# Side-chain changes in a nanobody against a cyanobacterial DUF1795 protein

The site on this DUF1795 domain-containing protein, from unclassified Cyanobacteriota, mixes acidic side chains with nonpolar patches across strands, helices and loops. A binder must cover the nonpolar surface without leaving charged groups buried and unpaired.

Target sequence: MGPVSAPENWQVEPCVNDVLLCVEANGELMGTVERFSYPVSEVNLPEIPTPGAEREFLQAWVADHYGTIERDRTMADPNLTFTSEPPQDIAVGSLPGLRYGYTVTHPNGALFDRGIGYVATDGDQVYVFVTGVISGDPTGSFSDEAAVEAFAPHLDTIIQGLQL

Starting nanobody (VHH): QVQLVESGGGLVQAGGSLRLSCAASGSLEKFRITGWYRQAPGKQRELVAAINVRGKINYADSVKGRFTLSRDNAKNTVYLQMNSLKPEDTAVYYCNVRNYLGYWGQGTQVTVSS

Computed backbone of the complex, before any changes:
């Protein structure tokens, strides 16, 4: 992937509170990033993020997270196909983290849903940022897959620059 | 996890009104979309009305001007005021909130008789 810069007219700010980030261009809502965090003690996984084992914990977290998303989507429509990408290393602010991604398609191959997420831990908290597009979303998520693709490199930059 | 409880459904004559309520077990401000869907027998579930984080409300064309969605964040409750009801509005109405996952209520039946 070549060099990436944010378009000058794009702004990212909290929507109402710290839970959602609004991505706007020229005064229009282009999309949202869901931001959440919770204590490691609330994670039901055998892996534990002790010093030196954070990456292994995050890999297990992503695998479990993919399963959760797949179940949610296929409960709504069992004919959907869930495809996940291997997670890739990326900084989330000052923390080593993982970027992950998935695609959900109809039987004919048409896009239902695409998501991009980021997860990191400081050993005490899990920090998660998730965005994406859902086909037919009426309310200001990214309008199609191309919009998500155009935004994704800017989101990587924003995530790397966070102060957690 | 959020729990959603719908109320206010029932039987009403055409031209009448109903007000649906959906009480959430937690803050609605966590969700990028809050709204109502409906499903008539033998049909696909369809959007009725939804509100985004900036307060923009989207209505299905079939209900514009007749239905009004409102949200009370202090009470963690979303409402659907349904006026000028028609037999084609007969359906089970579901409350929905969404972020990376979707959460649904069990639904409330609305039946509009001619």
């Amino acid at each position: 992937m070549g060099p990436v810069s944010a378009p000058e007219n794009w702004q990212v700010e909290p929507c109402v509170n710290d839970v959602l980030l609004c991505v706007e261009a020229n005064g229009e809502l282009m999309g949202t990033v869901e931001r959440f965090s919770y204590p490691v003690s609330e994670v039901n996984l055998p892996e534990i993020p002790t010093p030196g084992a954070e990456r292994e914990f995050l890999q297990a977290w992503v695998a479990d997270h993919y399963g959760t998303i797949e179940r949610d989507r296929t409960m709504a429509d069992p004919n959907l196909t869930f495809t996940s990408e291997p997670p890739q290393d990326i900084a989330v602010g000052s923390l080593p983290g993982l970027r992950y991604g998935y695609t959900v398609t109809h039987p004919n191959g048409a896009l239902f849903d695409r998501g991009i997420g980021y997860v990191a831990t400081d050993g005490d908290q899990v920090y998660v940022f998730v965005t994406g597009v859902i086909s037919g979303d009426p309310t200001g998520s990214f309008s199609d897959e191309a919009a998500v693709e155009a935004f994704a490199p800017h989101l990587d930059t924003i995530i790397q620059g966070l102060q957690l | 996890q959020v729990q959603l409880v719908e109320s206010g459904g029932g039987l009403v004559q055409a031209g009448g009104s109903l007000r649906l309520s959906c009480a959430a077990s937690g803050s609605l401000e966590k969700f990028r979309i809050t709204g109502w869907y409906r499903q008539a027998p033998g049909k696909q579930r369809e959007l009725v009305a939804a509100i985004n984080v900036r307060g923009k409300i989207n209505y299905a064309d079939s209900v514009k001007g007749r239905f009004t969605l409102s949200r009370d964040n202090a009470k963690n409750t979303v409402y659907l005021q349904m006026n000028s009801l028609k037999p084609e509005d007969t359906a089970v109405y579901y409350c929905n909130v969404r972020n990376y996952l979707g959460y649904w209520g069990q639904g409330t039946q609305v039946t509009v008789s001619s």

Residues are numbered sequentially along each chain, not by an antibody scheme. All structures and outcomes are computed predictions, and no binding has been measured.

At the outset, the binder's CDR1 loop meets target Val19 and Leu20, CDR2 spans target Cys15 and Thr139, and CDR3 reaches target Glu34 and Arg73. Each variant is compared with the baseline, the best design up to that point.

## 1. Position 53

The model suggests that mutating valine 53 to phenylalanine in CDR2 leaves affinity far lower than before. Valine rests against target Cys15 and Leu20, whereas the variant has no reliable placement. The ring may be too large for this spot.

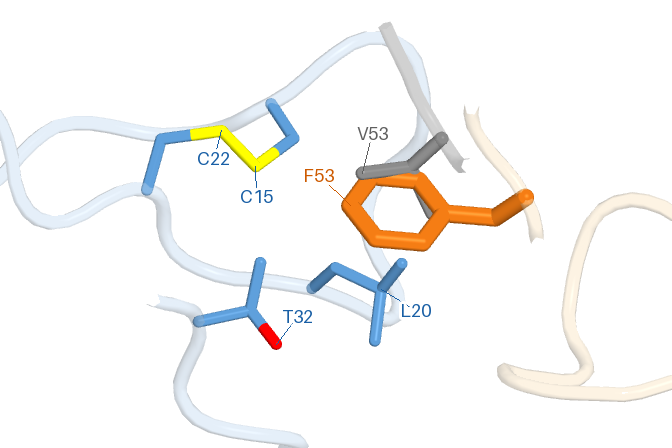
Valine 53 to phenylalanine, with the old side chain gray, the new one orange, and target Cys15, Leu20 and Cys22 blue. Only one of the repeated predictions is pictured each time, with dashes for its possible hydrogen bonds; a bond that most other predictions lack is treated as absent in the text.

## 2. Positions 31, 58 and 100

With phenylalanine 31 to aspartate, asparagine 58 to isoleucine and tyrosine 100 to tryptophan, the nanobody is predicted to bind about as well as before. The binder shifts, and CDR3 residue 100 trades backbone hydrogen bonds to target Glu34 and Arg73 for packing that extends to target Ile134. Gains and losses may cancel, and the baseline stands.

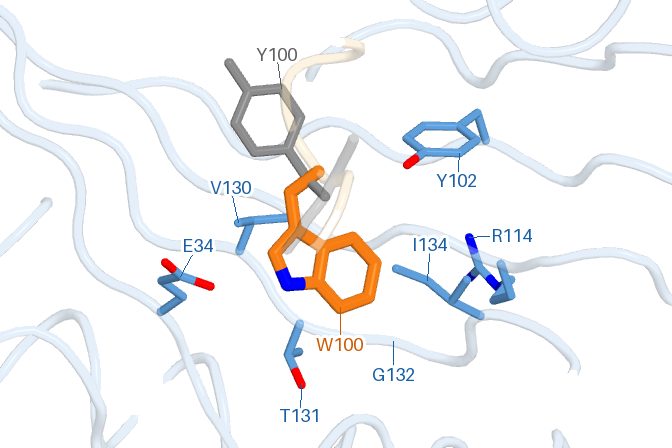
Tyrosine 100 to tryptophan, with target Glu34, Val130 and Ile134.

## 3. Positions 33, 52 and 58

On mutating isoleucine 33 to leucine, asparagine 52 to tyrosine and asparagine 58 to arginine, predicted binding goes down. In the baseline, binder Asn52 hydrogen-bonds to the backbone of target Thr139, and binder Asn58 lies against target Pro138. Larger residues may crowd this loop, but the variant's geometry is too uncertain to tell.

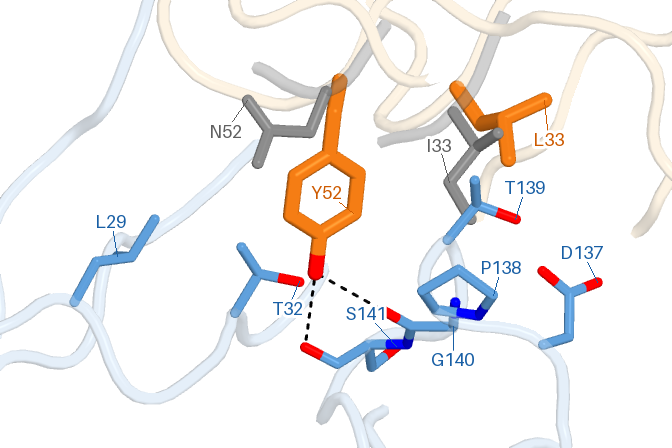
Asparagine 52 to tyrosine and isoleucine 33 to leucine, with target Asp137, Pro138 and Thr139.

## 4. Position 53

The model suggests that valine 53 to tyrosine lowers affinity. No dependable complex emerges to show what replaces the packing against target Cys15 and Leu20. As with phenylalanine, aromatic bulk is a likely cause.

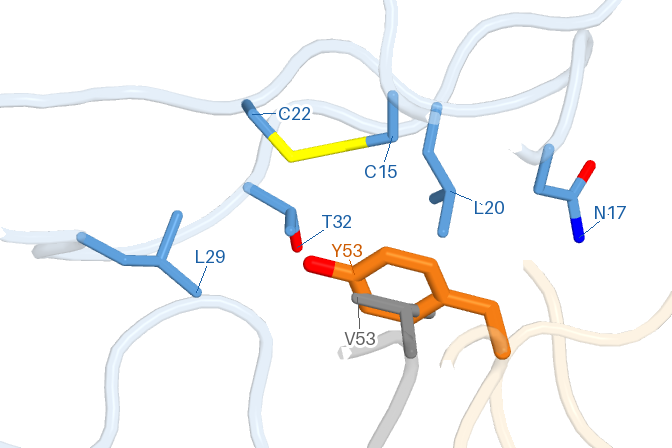
Valine 53 to tyrosine, with target Cys15, Leu20 and Cys22.

## 5. Position 102

With glycine 102 to tyrosine in CDR3, the nanobody is expected to bind far better. Glycine only grazes target Asp72. Tyrosine hydrogen-bonds to that residue through its backbone, lies against target Arg73 and Phe112, and hydrogen-bonds to target Asp113.

A phenol seems well matched here, offering a flat face to arginine and phenylalanine and a hydroxyl to the carboxylate. Although binder Leu47 loses contact with target Pro138, this variant becomes the baseline.

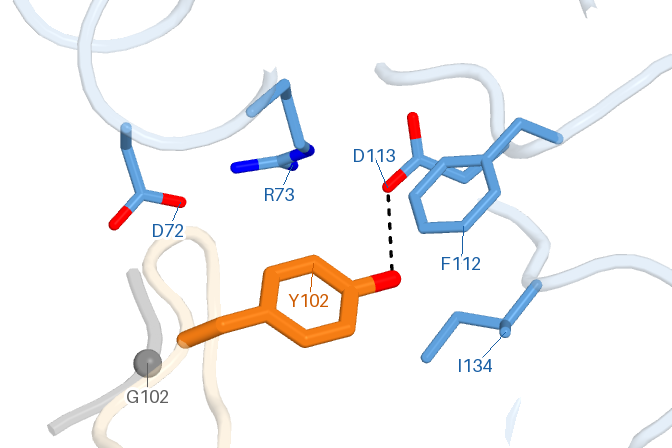
Glycine 102 to tyrosine, with target Asp72, Arg73, Phe112 and Asp113.

## 6. Positions 52, 58 and 102

After asparagine 52 to glutamine, asparagine 58 to phenylalanine and tyrosine 102 to tryptophan, computed binding falls sharply. Tryptophan keeps target Arg73 but loses target Phe112 and Asp113, while glutamine gives up the hydrogen bond to target Thr139. The binder also shifts, so the loss cannot be assigned to one mutation.

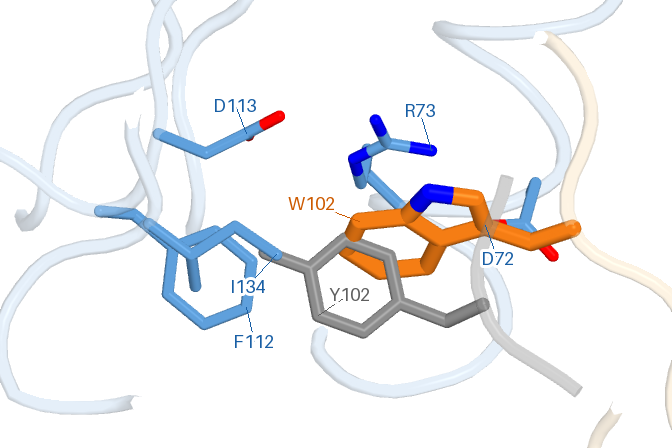
Tyrosine 102 to tryptophan, with target Arg73, Phe112 and Asp113.

## 7. Positions 31, 32 and 57

The model suggests that phenylalanine 31 to aspartate, arginine 32 to histidine and isoleucine 57 to leucine leave affinity much lower. Arg32 in CDR1 hydrogen-bonds to target Thr32, Ser141 and the Gly132 backbone. In the shifted complex, the shorter histidine meets only target Val19. A new hydrogen bond from binder Asp31 to target Asn17 apparently does not compensate.

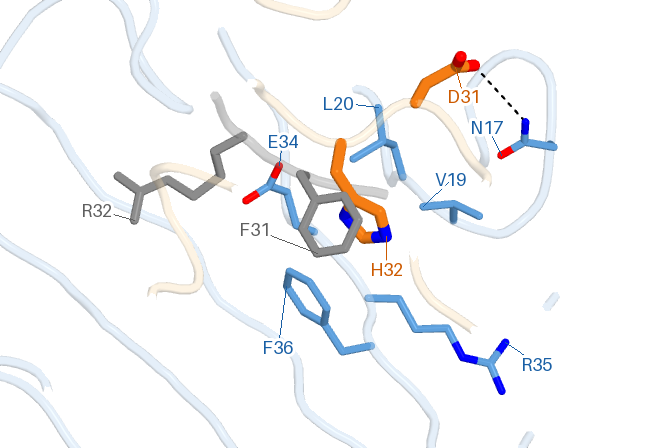
Arginine 32 to histidine and phenylalanine 31 to aspartate near target Asn17 and Val19, with the old binder overlaid on the new pose.

## 8. Positions 30, 33 and 98

With lysine 30 to asparagine, isoleucine 33 to leucine and arginine 98 to asparagine, the nanobody is predicted to bind better. In CDR1, Asn30 keeps contact with target Val19 and adds a hydrogen bond to target Asn17. Leucine settles against target Ile134, Asp137 and Pro138, a loop that isoleucine only brushes.

In CDR3, Asn98 largely withdraws from target Ile134, perhaps making room for the leucine. The contributions are not separated, and all three mutations enter the baseline.

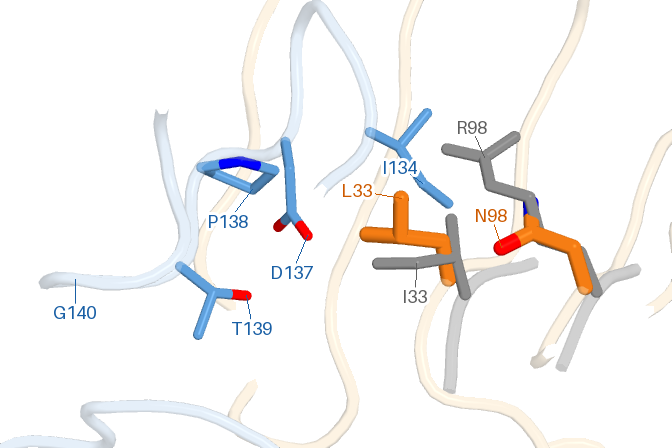
Isoleucine 33 to leucine and arginine 98 to asparagine, with target Ile134, Asp137 and Pro138.

## 9. Position 102

On mutating tyrosine 102 to serine, modelled binding drops steeply. The backbone hydrogen bond to target Asp72 survives, but contacts with target Arg73, Phe112 and Asp113 vanish. The benefit of tyrosine therefore seems to come from its ring and the reach this gives its hydroxyl.

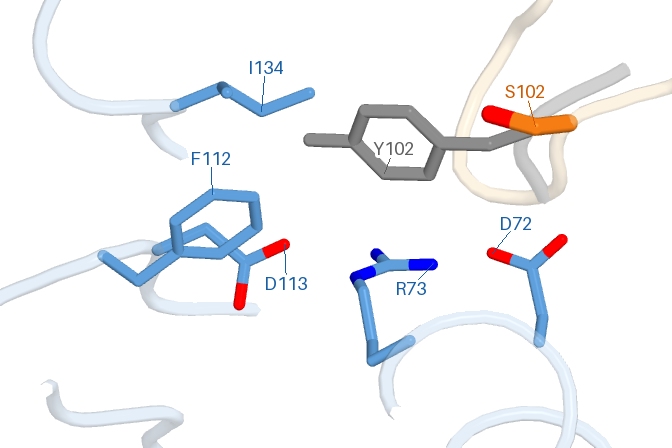
Tyrosine 102 to serine, with target Asp72, Phe112 and Asp113.

## 10. Position 100

The model suggests that tyrosine 100 to serine leaves affinity about where it was. Packing against target Phe36, His65 and Ile69 is lost, but the backbone still bonds to target Glu34 and Arg73, and serine adds its own hydrogen bond to that glutamate. The backbone may matter more here than the ring. The baseline keeps tyrosine.

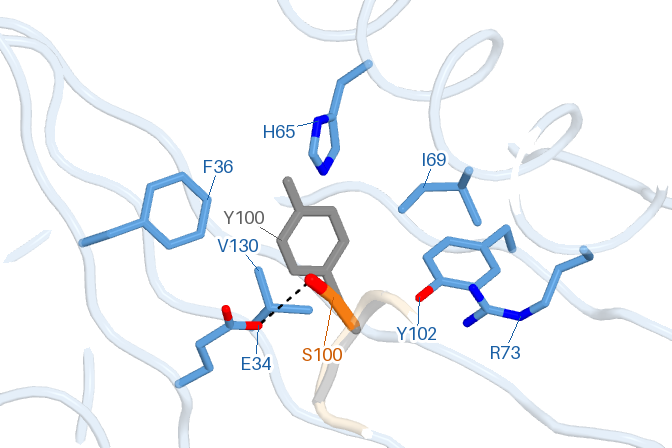
Tyrosine 100 to serine, with target Glu34, Phe36 and Arg73.

## 11. Positions 32, 53 and 102

With arginine 32 to serine, valine 53 to glutamate and tyrosine 102 to tryptophan, the nanobody is expected to bind far worse. Its position on the target is unresolved, so contacts cannot explain the result. Possible costs include a charge beside target Cys15 and loss of the hydroxyl that pairs with target Asp113.

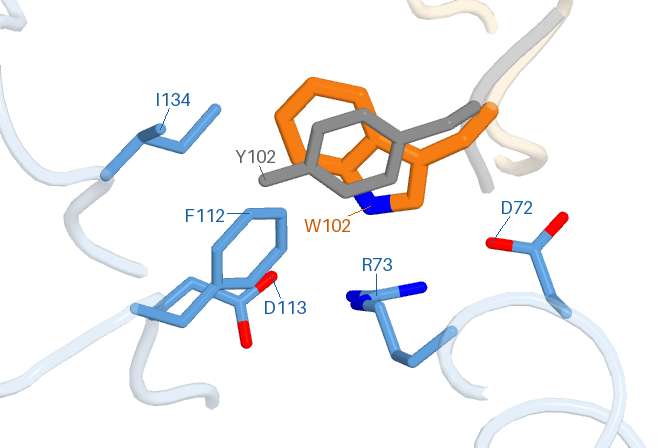
Tyrosine 102 to tryptophan near target Arg73 and Asp113, with the variant overlaid on the earlier design's pose.

## 12. Position 53

When valine 53 to tyrosine is applied to the current baseline, predicted binding falls a long way. The ring keeps target Cys15 and adds target Val16 and Cys22, but binder Arg54 loses its hydrogen bond to the Cys15 backbone, and binder Leu33 leaves target Ile134. The added bulk appears to displace more useful interactions.

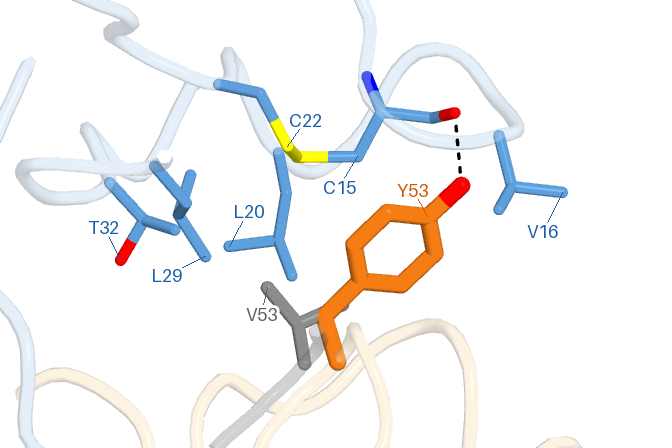
Valine 53 to tyrosine, with target Cys15, Val16 and Cys22.

## 13. Positions 33, 54 and 100

The model suggests that leucine 33 to tyrosine, arginine 54 to aspartate and tyrosine 100 to phenylalanine greatly reduce affinity. Arg54 in CDR2 forms a salt bridge with target Glu24, which aspartate would tend to repel. That explanation is tentative, since the mutations come together and yield no trustworthy structure.

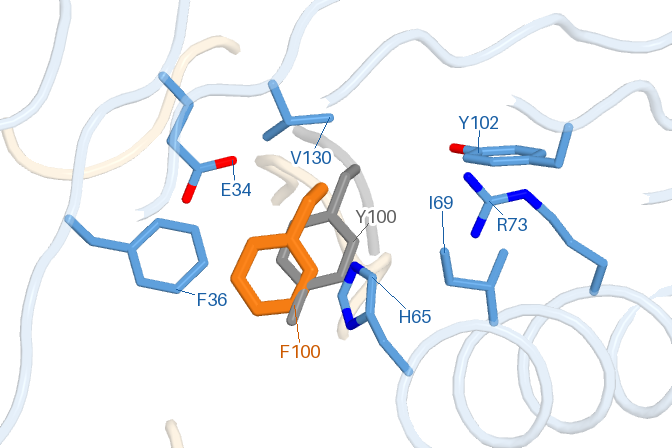
Tyrosine 100 to phenylalanine, with target Glu34, Phe36 and His65.

## 14. Positions 53, 100 and 102

With valine 53 to alanine, tyrosine 100 to asparagine and tyrosine 102 to serine, the nanobody is predicted to bind much more weakly. Alanine still touches target Cys15, and asparagine retains the backbone bonds to target Glu34 and Arg73. Serine again forfeits target Phe112 and Asp113, which, given variant 9, could account for the decline.

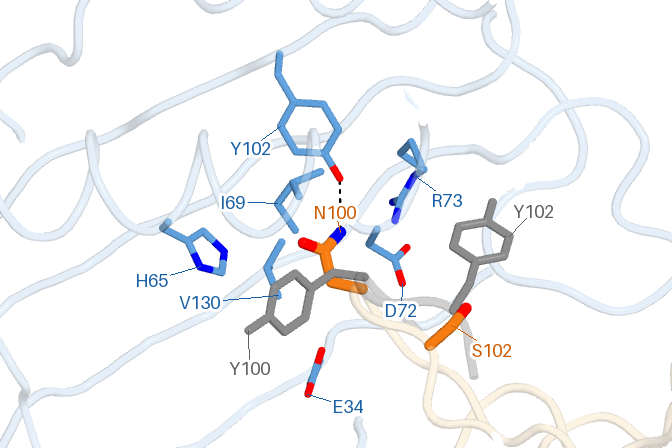
Tyrosine 100 to asparagine and tyrosine 102 to serine, with target Glu34, Asp72 and Arg73.

## 15. Position 33

After leucine 33 to glutamine, computed binding stays roughly level. Packing against target Ile134, Asp137 and Pro138 gives way to hydrogen bonds with target Asp137 and Thr139. This loop seems to accept either kind of contact, and the baseline retains leucine.

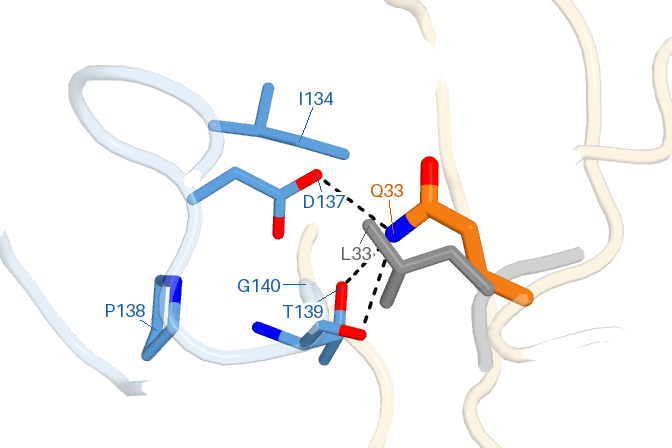
Leucine 33 to glutamine, with target Ile134, Asp137 and Thr139.

## 16. Position 58

The model suggests that asparagine 58 to glycine in CDR2 leaves affinity higher than before. The residue loses its hydrogen bond to the backbone of target Gly136 and most of its contact with target Pro138. In exchange, binder Leu47 and Ala50 close onto that proline, and binder Arg32 reaches target Phe142.

Removing the side chain may let the proline sit against a more nonpolar surface. Glycine joins the baseline.

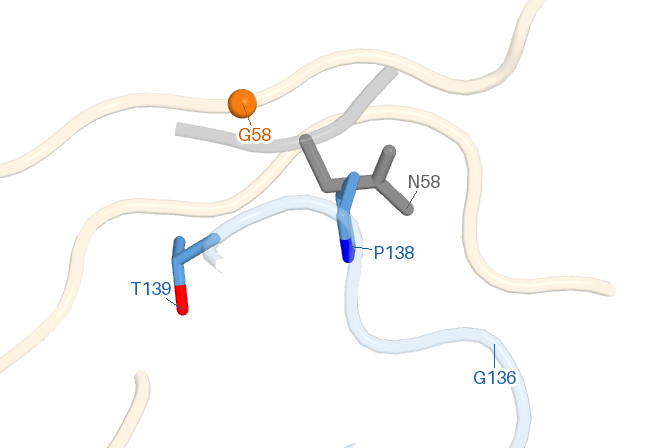
Asparagine 58 to glycine, with target Gly136, Pro138 and Thr139.

## 17. Position 30

With asparagine 30 to leucine, the nanobody is expected to bind about equally well. Leucine loses the hydrogen bond to target Asn17 and the packing against target Val19, while binder Asn52 gains a bond to target Ser141. The contacts at position 30 appear dispensable, and the baseline is unchanged.

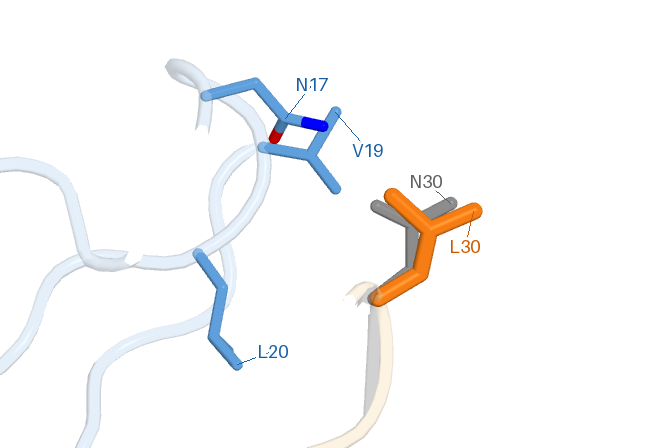
Asparagine 30 to leucine, with target Asn17, Val19 and Leu20.

## 18. Positions 32, 50 and 100

On mutating arginine 32 to asparagine, alanine 50 to tyrosine and tyrosine 100 to arginine, predicted binding declines steeply. The binder docks differently, with its Arg100 lacking the former backbone bonds and lying near the like charge of target Arg73. Binder residue 32 also leaves target Ile134 and Phe142. Repulsion, lost packing and bulk at position 50 may all contribute.

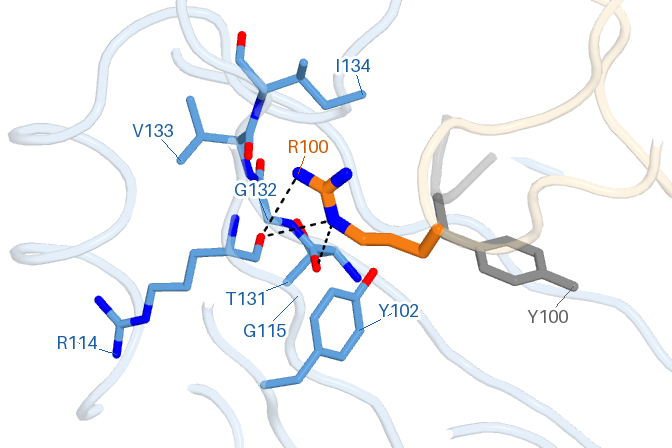
Tyrosine 100 to arginine, with target Arg114, Thr131 and Ile134.

## What the predictions favor

The best design is variant 16, predicted to bind far better than the start. It carries lysine 30 to asparagine, isoleucine 33 to leucine, asparagine 58 to glycine, arginine 98 to asparagine and glycine 102 to tyrosine.

Final sequence: QVQLVESGGGLVQAGGSLRLSCAASGSLENFRLTGWYRQAPGKQRELVAAINVRGKIGYADSVKGRFTLSRDNAKNTVYLQMNSLKPEDTAVYYCNVNNYLYYWGQGTQVTVSS

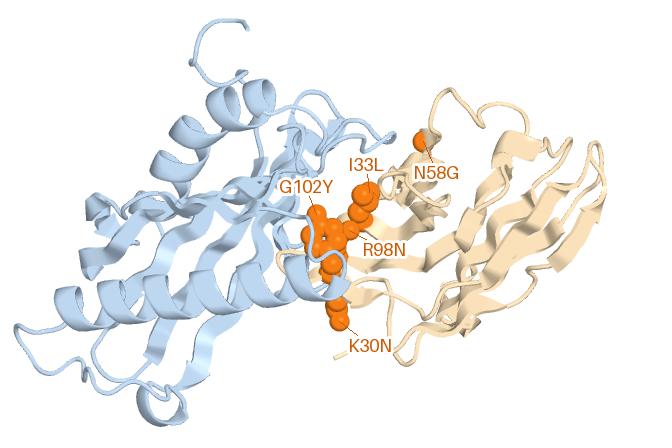
The final complex, with the target pale blue, the binder pale orange and side chains that differ from the start as orange spheres.

The predictions most clearly favor tyrosine at binder position 102, with its ring against target Arg73 and Phe112 and its hydroxyl within reach of target Asp113. Binder position 100 seems to work largely through backbone bonds to target Glu34 and Arg73, and accepts tyrosine or serine.

In CDR2, they favor a compact valine at 53 and glycine at 58, which appears to let neighboring residues cover target Pro138. Binder Arg54, paired with target Glu13 and Glu24, looks worth keeping, as do binder Arg32 and Asn52, although each is mutated only alongside others. In CDR1, position 33 accepts leucine or glutamine, and position 30 asparagine or leucine.

The predictions argue against aromatic rings at binder position 53 and small residues at 102. Less certainly, they disfavor tryptophan at 102, an acid at 54 and a positive charge at 100.